Nanobody mutations at the surface of a HicB antitoxin

An aspartate on one of the target's helices places a negative charge beside a hydrophobic patch and an exposed strand edge. The target is a HicB family antitoxin from a type II toxin-antitoxin system of Gammaproteobacteria, and the binder is a nanobody.

Target sequence: MLSYKGFLAQIEYEPKTDTLIGEVINAEDVLIFEGSSVKQLKQRFAAVIDDYLTMRSEEGLSNPRPLIGRFTVTLALEDQQKVVNAAAREDVGVQIWLNREIQELLSRFPDSRDCA

Starting nanobody: QWQLVESGGGLVQAGGSLRLSCTASGFTVSDYRTGWYRQTAGNEREWVAFIYSEGIYIYADSVKGRFTISRDNAKNTVYLQMNSLKPEDTAVYYCAAGELGKRPDSWGQGTPVTVSS

Modelled complex:
């Protein structure tokens, strides 16, 4: 999947036209873009998201946010094992342990850029 | 100056179809974001669908899978194919055009669409 400004797009290949079709999966509205190359597809993805954000702002809506965010991280087996073992030591699930550790990490970096 | 003329509105039964047309003069539709807004009584205009530069389409969630926007560059015309119409699609539909990332600079007069149950 492609990612831009927190938005995710699912990509399909259309063999009849030899084109790539992207659809954004975590926006409130339907955003579709097409490209004949990966480079063009990425450029059109960025363009549709930037236009969407501007249009929402001009309609008096707050800047749209990606709907509930889920991140998938790929860890080397060694690191995955460390995460599993750390969570087990505290008798909590991996998801709870990771969320807590991410919150502690994030607390080191106050978000002054969102204050406007 | 820029002008947009809509046509194709009317009365249709729920589940029916209509095709709206928007013909531009004074500018080339493929150079700008061109599309459709609609307005129901007592509400602000809401965007419905846009097309701009080849290969980019935006639809409001409320029309997903039912409406299709398209463009005929030779006729300088943008179309909105409306299928599976519902009574809540009843509105005045406006064609609008403008630069990417900005408010539309030009608006049509509006074409009323009524969907009866």
């Amino acid at each position: 999947m492609l990612s831009y400004k927190g938005f995710l797009a699912q990509i399909e290949y259309e063999p009849k036209t030899d084109t790539l079709i992207g659809e954004v999966i975590n926006a409130e509205d339907v955003l579709i873009f097409e490209g004949s190359s990966v480079k063009q597809l990425k450029q059109r993805f960025a363009a549709v998201i930037d236009d969407y954000l501007t249009m929402r702002s001009e309609e008096g809506l707050s800047n749209p946010r990606p709907l509930i965010g889920r991140f998938t991280v790929t860890l080397a087996l060694e690191d995955q094992q460390k995460v599993v073992n750390a969570a087990a030591r505290e008798d909590v699930g991996v998801q709870i342990w990771l969320n807590r550790e991410i919150q502690e990490l994030l607390s080191r970096f106050p978000d002054s850029r969102d204050c406007a | 100056q820029w002008q947009l003329v809509e046509s194709g509105g009317g009365l249709v039964q729920a589940g029916g179809s209509l095709r709206l047309s928007c013909t531009a003069s004074g500018f080339t539709v493929s150079d700008y974001r061109t599309g459709w807004y609609r307005q129901t009584a007592g509400n602000e205009r809401e965007w419905v669908a846009f097309i701009y530069s080849e290969g980019i389409y935006i639809y409001a969630d409320s029309v997903k899978g039912r409406f299709t926007i398209s463009r005929d560059n030779a006729k300088n015309t943008v179309y909105l194919q409306m299928n599976s119409l519902k009574p809540e699609d009843t509105a005045v539909y406006y064609c609008a055009a403008g630069e990417l990332g900005k408010r539309p600079d030009s608006w049509g007069q509006g074409t009323p669409v009524t969907v009866s149950s």

Numbering is sequential along each chain and follows no antibody scheme. At the start, the nanobody's CDR2 pairs its backbone with the target strand from Val30 to Glu34, and all three CDRs touch that aspartate, Asp51. Every complex described here is a computer model, so each binding outcome is a prediction, not a measurement. All mutations are in the nanobody, and each variant is built on and compared with the working design, the best so far.

Q: What does proline in place of Glu54 do in CDR2?

A: It is predicted to boost binding and joins the working design. Both residues hydrogen-bond to target Arg44 through the backbone, so the contacts do not explain the gain. Proline may stiffen the loop.

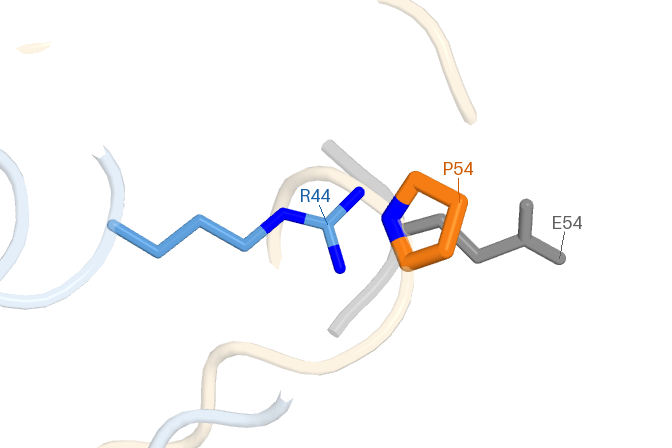
Proline (orange) in place of Glu54 (gray), with target Arg44 (blue). Here and below, any dashes link polar atoms that lie close in one sampled model; some don't hold up in repeat predictions, and the text doesn't count them.

Q: What about leucine in place of Tyr57 and arginine in place of Tyr59, both in CDR2?

A: This variant is predicted to bind worse. The tyrosines pair with the target strand and cover its Val30, Ile32 and Glu34. The variant cannot be placed reliably, and either mutation could be responsible.

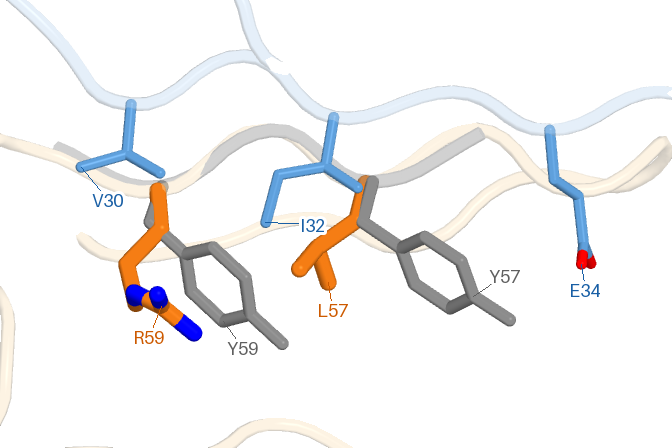
Leucine in place of Tyr57 and arginine in place of Tyr59, with target Val30, Ile32 and Glu34.

Q: How does methionine in place of Tyr57 fare alongside glutamate in place of CDR3's Lys102?

A: The pair is predicted to diminish binding greatly, and its position on the target is uncertain. It removes a ring from target Ile32 and Glu34 and may bring negative charge near target Asp51 and Glu58, which Lys102 only grazes.

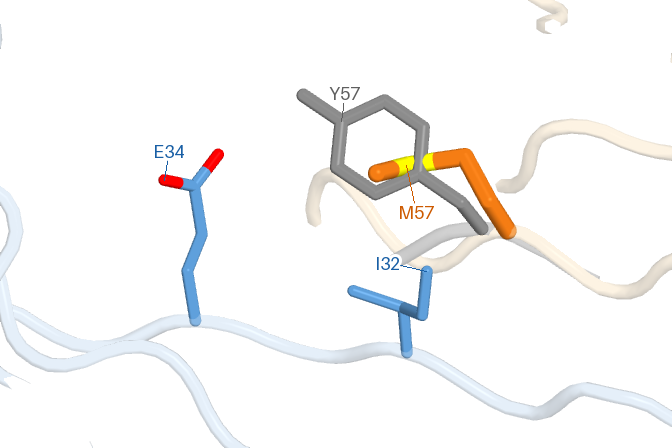
Methionine in place of Tyr57, with target Ile32 and Glu34.

Q: What happens with arginine in place of Pro54?

A: A much weaker binder is expected. Proline's backbone bonds to target Arg44, so an arginine here might be repelled, though no dependable model of the variant confirms this.

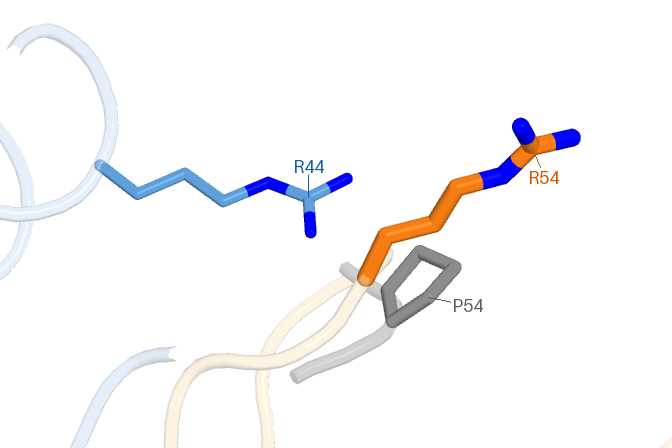
Arginine in place of Pro54, with target Arg44.

Q: And serine in place of neighboring Gly55?

A: It is predicted to bind worse, with no clear placement. Glycine makes a backbone hydrogen bond with target Glu34, and the loop may need a shape there that glycine adopts most easily.

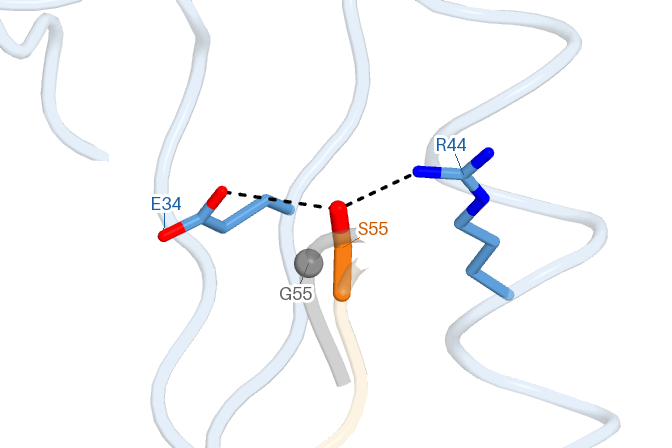
Serine in place of Gly55, with target Glu34 and Arg44.

Q: What does leucine in place of Gly101 do in CDR3?

A: It is predicted to diminish binding sharply. Glycine brings its backbone close enough to hydrogen-bond with target Asp51. Leucine's contacts are uncertain, but its bulk plausibly obstructs that approach to the helix.

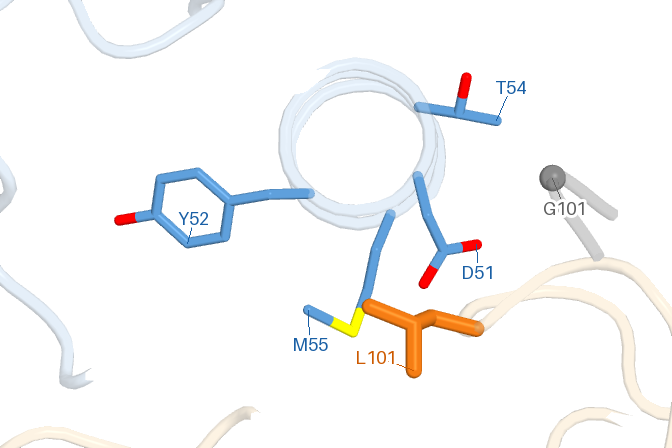
Leucine in place of Gly101, overlaid on the earlier design's pose, with target Asp51, Tyr52, Thr54 and Met55.

Q: How does methionine in place of Tyr59 fare?

A: The variant is expected to be a weaker binder. Methionine keeps the backbone bond with target Val30 but loses the packing against it, suggesting that the ring is useful. The bond between binder Gly55 and target Glu34 also disappears, although binder Ile56 and Ile58 gain contact with target Phe33 and Tyr52, respectively.

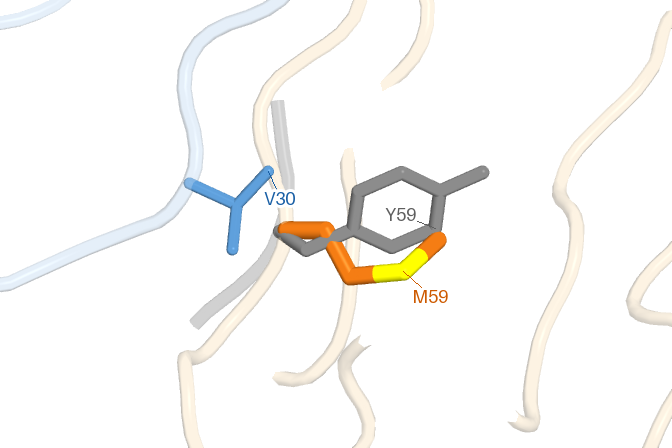
Methionine in place of Tyr59, with target Val30.

Q: What about tyrosine in place of Ile56 in CDR2?

A: This variant is predicted to bind better and becomes the working design. Isoleucine rests against target Arg44 and Val48. Tyrosine lies against target Phe33, Ala47, Val48 and Asp51 and hydrogen-bonds to that aspartate, so a ring with a polar tip seems to suit this mixed surface.

Elsewhere, binder Pro54 settles against target Arg44 and binder Tyr57 gains a hydrogen bond to target Glu34, while framework Trp47 loses contact with target Glu59.

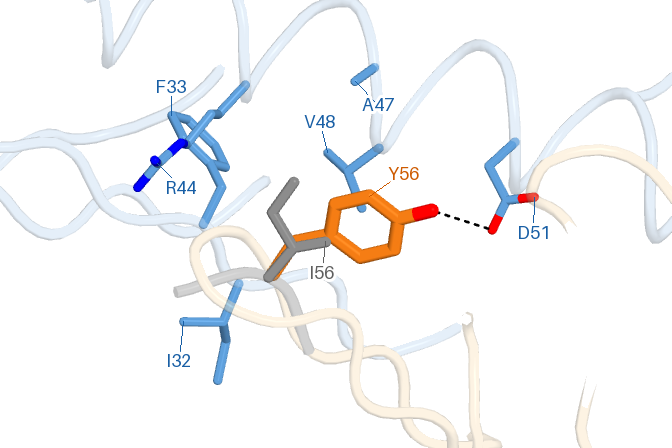
Tyrosine in place of Ile56, with target Ile32, Phe33, Arg44, Ala47, Val48 and Asp51.

Q: What follows from glycine in place of Arg33 in CDR1?

A: The variant is predicted to bind far worse. Arginine lies against target Asp51 and forms a salt bridge with it, whereas glycine makes no lasting contact. New packing between binder Trp47 and target Tyr52 apparently cannot compensate.

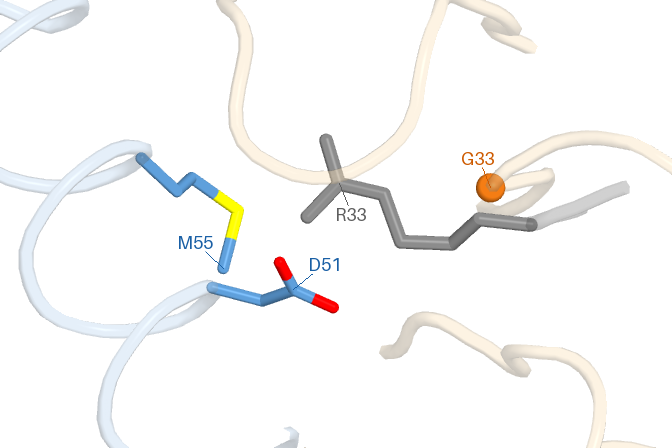
Glycine in place of Arg33, with target Asp51 and Met55.

Q: And histidine in place of Arg33?

A: Again, a much weaker binder is expected, with the same contacts lost and gained. Histidine is shorter than arginine and mostly uncharged, so both variants suggest a need for reach and positive charge.

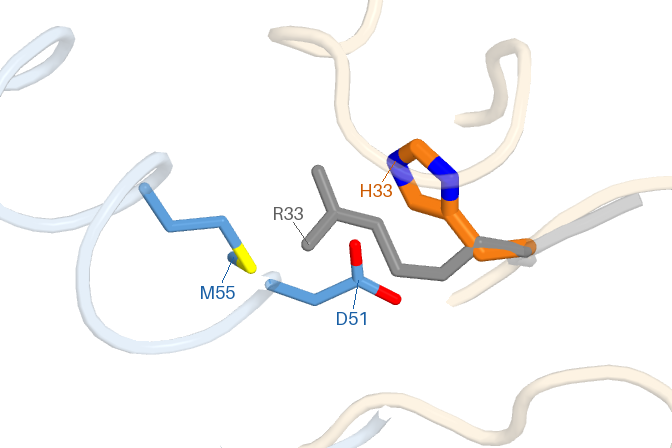
Histidine in place of Arg33, with target Asp51 and Met55.

Q: What does isoleucine in place of Gly55 do?

A: It is predicted to diminish binding. The contacts do not show why: the backbone bond with target Glu34 survives, isoleucine touches target Arg44, and binder Arg33 and Trp47 add contact with target Met55 and Glu59, respectively. As with serine, loop strain is possible.

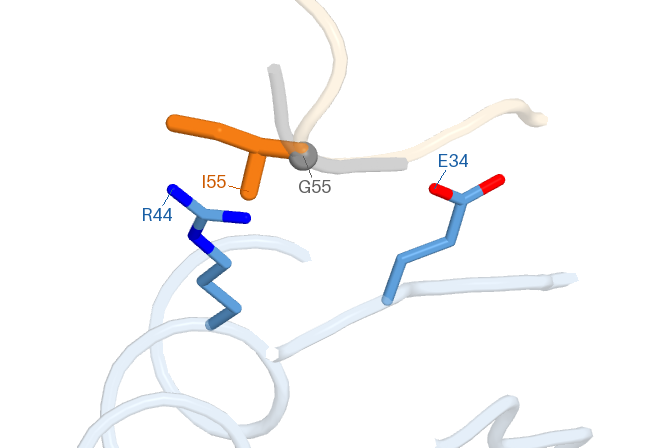
Isoleucine in place of Gly55, with target Glu34 and Arg44.

Q: How does serine in place of Tyr57 fare with alanine in place of CDR3's Arg103?

A: The variant is predicted to bind much worse and finds no convincing position. Tyr57 covers target Ile32 and bonds to Glu34, while Arg103 lies along target Glu58. Shortening both probably sacrifices packing, but their effects cannot be separated.

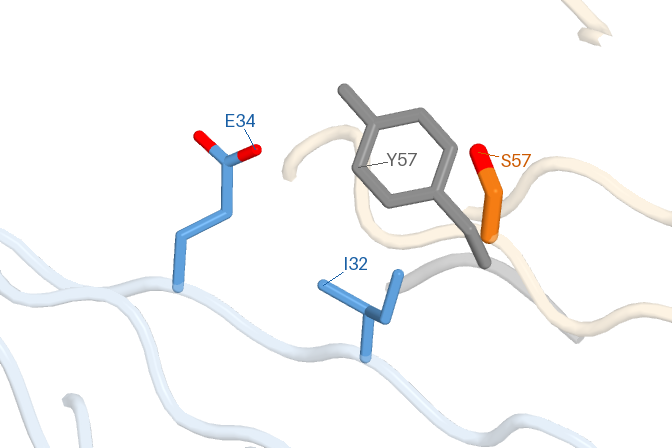
Serine in place of Tyr57, overlaid on the earlier design's pose, with target Ile32 and Glu34.

Q: What about phenylalanine in place of Tyr57 with lysine in place of CDR3's Leu100?

A: This is expected to be a much stronger binder, and both mutations enter the working design. Phenylalanine gives up the hydrogen bond to target Glu34 but keeps the backbone pairing and packing with Ile32. Where leucine only brushes target Asp51, lysine rests against it and forms a salt bridge. That charge pairing is a plausible cause, though neither mutation is tested alone.

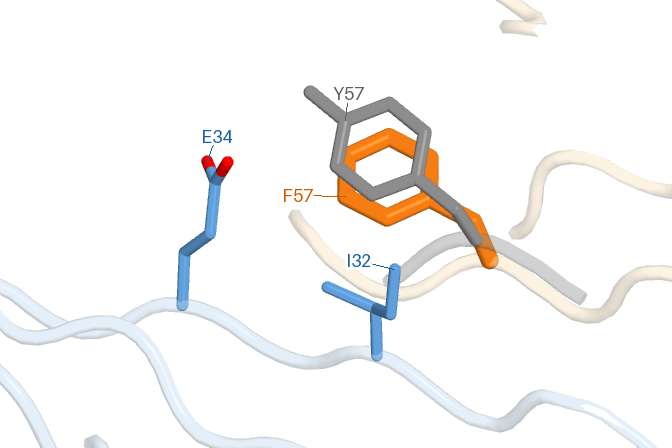
Phenylalanine in place of Tyr57, with target Ile32 and Glu34.

Q: What happens with glycine in place of Lys102?

A: It is predicted to bind worse. Lysine's backbone hydrogen-bonds to target Glu58, which glycine hardly reaches. A looser loop or less positive charge beside this acidic helix could be the reason.

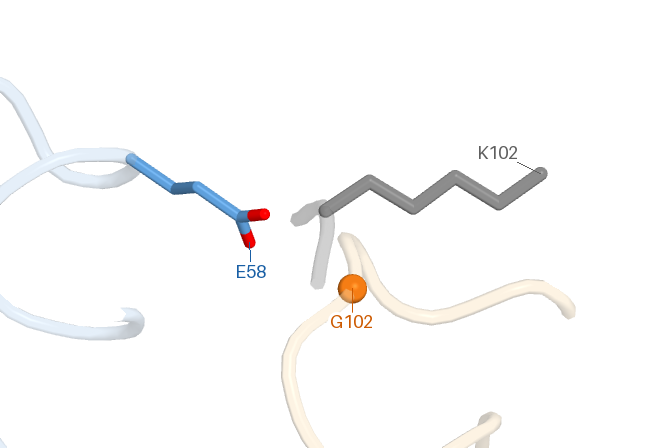
Glycine in place of Lys102, with target Glu58.

Q: And methionine in place of Gly55 with arginine in place of Phe57?

A: Together they are predicted to diminish binding greatly, leaving no trustworthy arrangement. Gly55 and Phe57 pair with target Glu34 and Ile32, respectively, so losing the flexible glycine, the hydrophobic ring or both may upset the strand pairing.

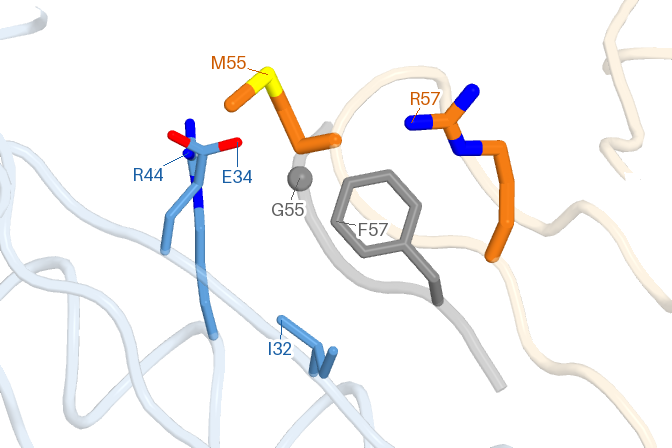
Methionine in place of Gly55 and arginine in place of Phe57, with target Ile32, Glu34 and Arg44.

Q: What does tryptophan in place of CDR2's Tyr52 do alongside threonine in place of Arg103?

A: A far weaker binder is expected. Tyrosine lies against target Asp51, but the larger tryptophan holds no stable contact. Threonine trades arginine's packing against target Glu58 for hydrogen bonds. Framework Tyr37 also loses touch with target Glu59, while binder Arg33 gains contact with target Met55. Either mutation may carry the cost.

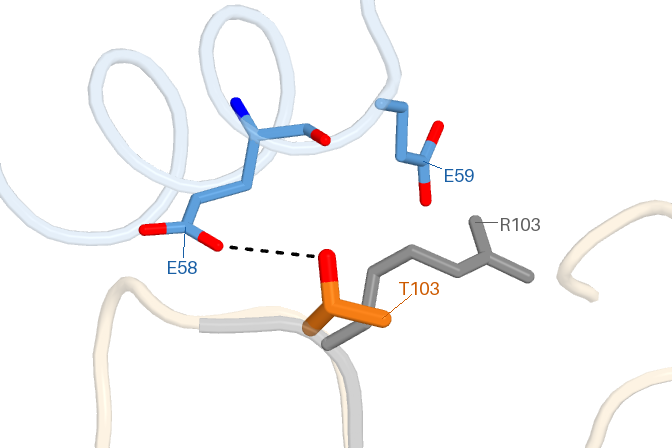
Threonine in place of Arg103, with target Glu58 and Glu59.

Q: How does tryptophan in place of Tyr56 fare?

A: It is predicted to bind far worse, and its contacts cannot be assigned reliably. Tryptophan lacks tyrosine's hydroxyl and may be too broad for the space among target Phe33, Ala47, Val48 and Asp51.

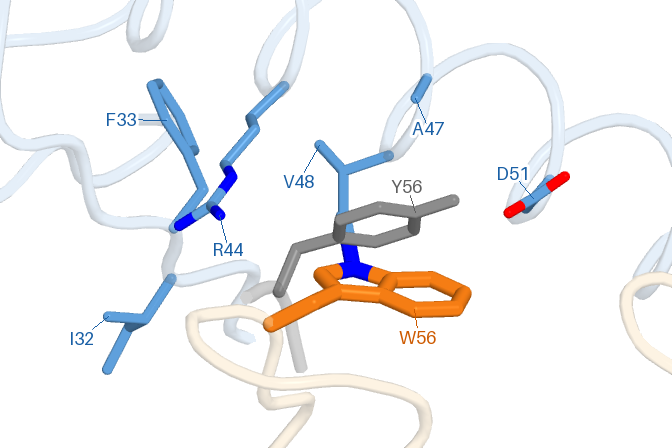
Tryptophan in place of Tyr56, with target Ile32, Phe33, Arg44, Ala47, Val48 and Asp51.

Q: And phenylalanine in place of Tyr56?

A: This too is expected to be a much weaker binder, with uncertain placement. Only the hydroxyl is removed, which suggests that tyrosine's hydrogen bond to target Asp51 matters greatly.

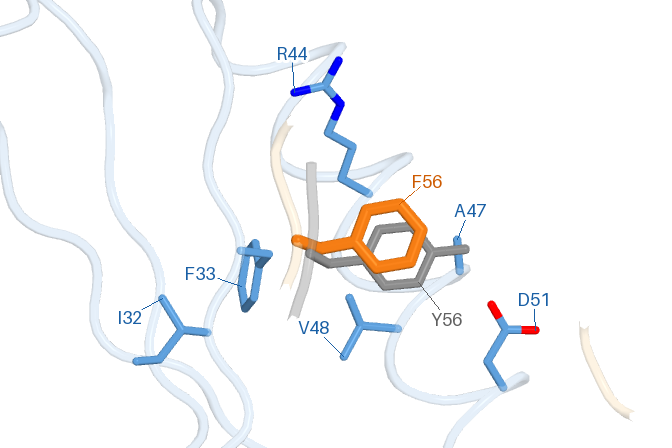
Phenylalanine in place of Tyr56, with target Ile32, Phe33, Arg44, Ala47, Val48 and Asp51.

The best design overall carries proline in place of Glu54, tyrosine in place of Ile56, phenylalanine in place of Tyr57 and lysine in place of Leu100. It is predicted to bind far better than the start, with moderate confidence in the modeled interface.

Final nanobody: QWQLVESGGGLVQAGGSLRLSCTASGFTVSDYRTGWYRQTAGNEREWVAFIYSPGYFIYADSVKGRFTISRDNAKNTVYLQMNSLKPEDTAVYYCAAGEKGKRPDSWGQGTPVTVSS

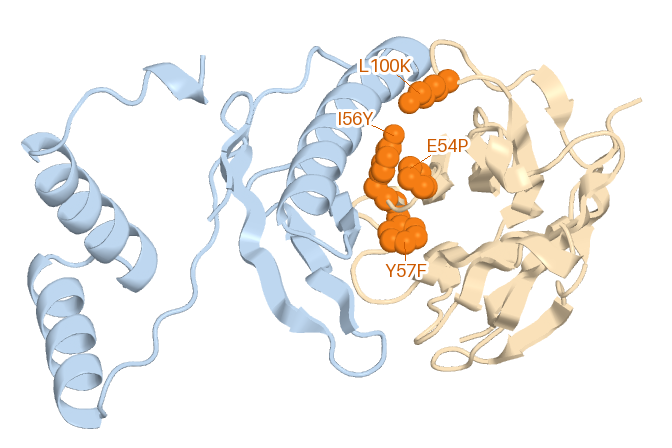
The final complex, with the target pale blue, the binder pale orange and side chains that differ from the start as orange spheres.

Along the target strand, the predictions favor backbone pairing through binder positions 55, 57 and 59, with glycine at 55 and aromatic rings at 57 and 59 covering target Ile32 and Val30. Proline is preferred at 54. Binder Trp47, Phe50 and Ile58 supply further packing, though none is varied.

Along the acidic helix, they favor binder Tyr56 hydrogen-bonding to target Asp51, with long, positive side chains nearby. In the final model, binder Lys100 forms the salt bridge with Asp51, while Arg33 now pairs with target Glu58, which binder Gly101, Lys102 and Arg103 also contact.

The predictions argue against adding side chains at binder positions 55 or 101, placing arginine at 54, removing the positive residues at 33 or 102, giving up the rings over the strand, or exchanging Tyr56 for phenylalanine or tryptophan.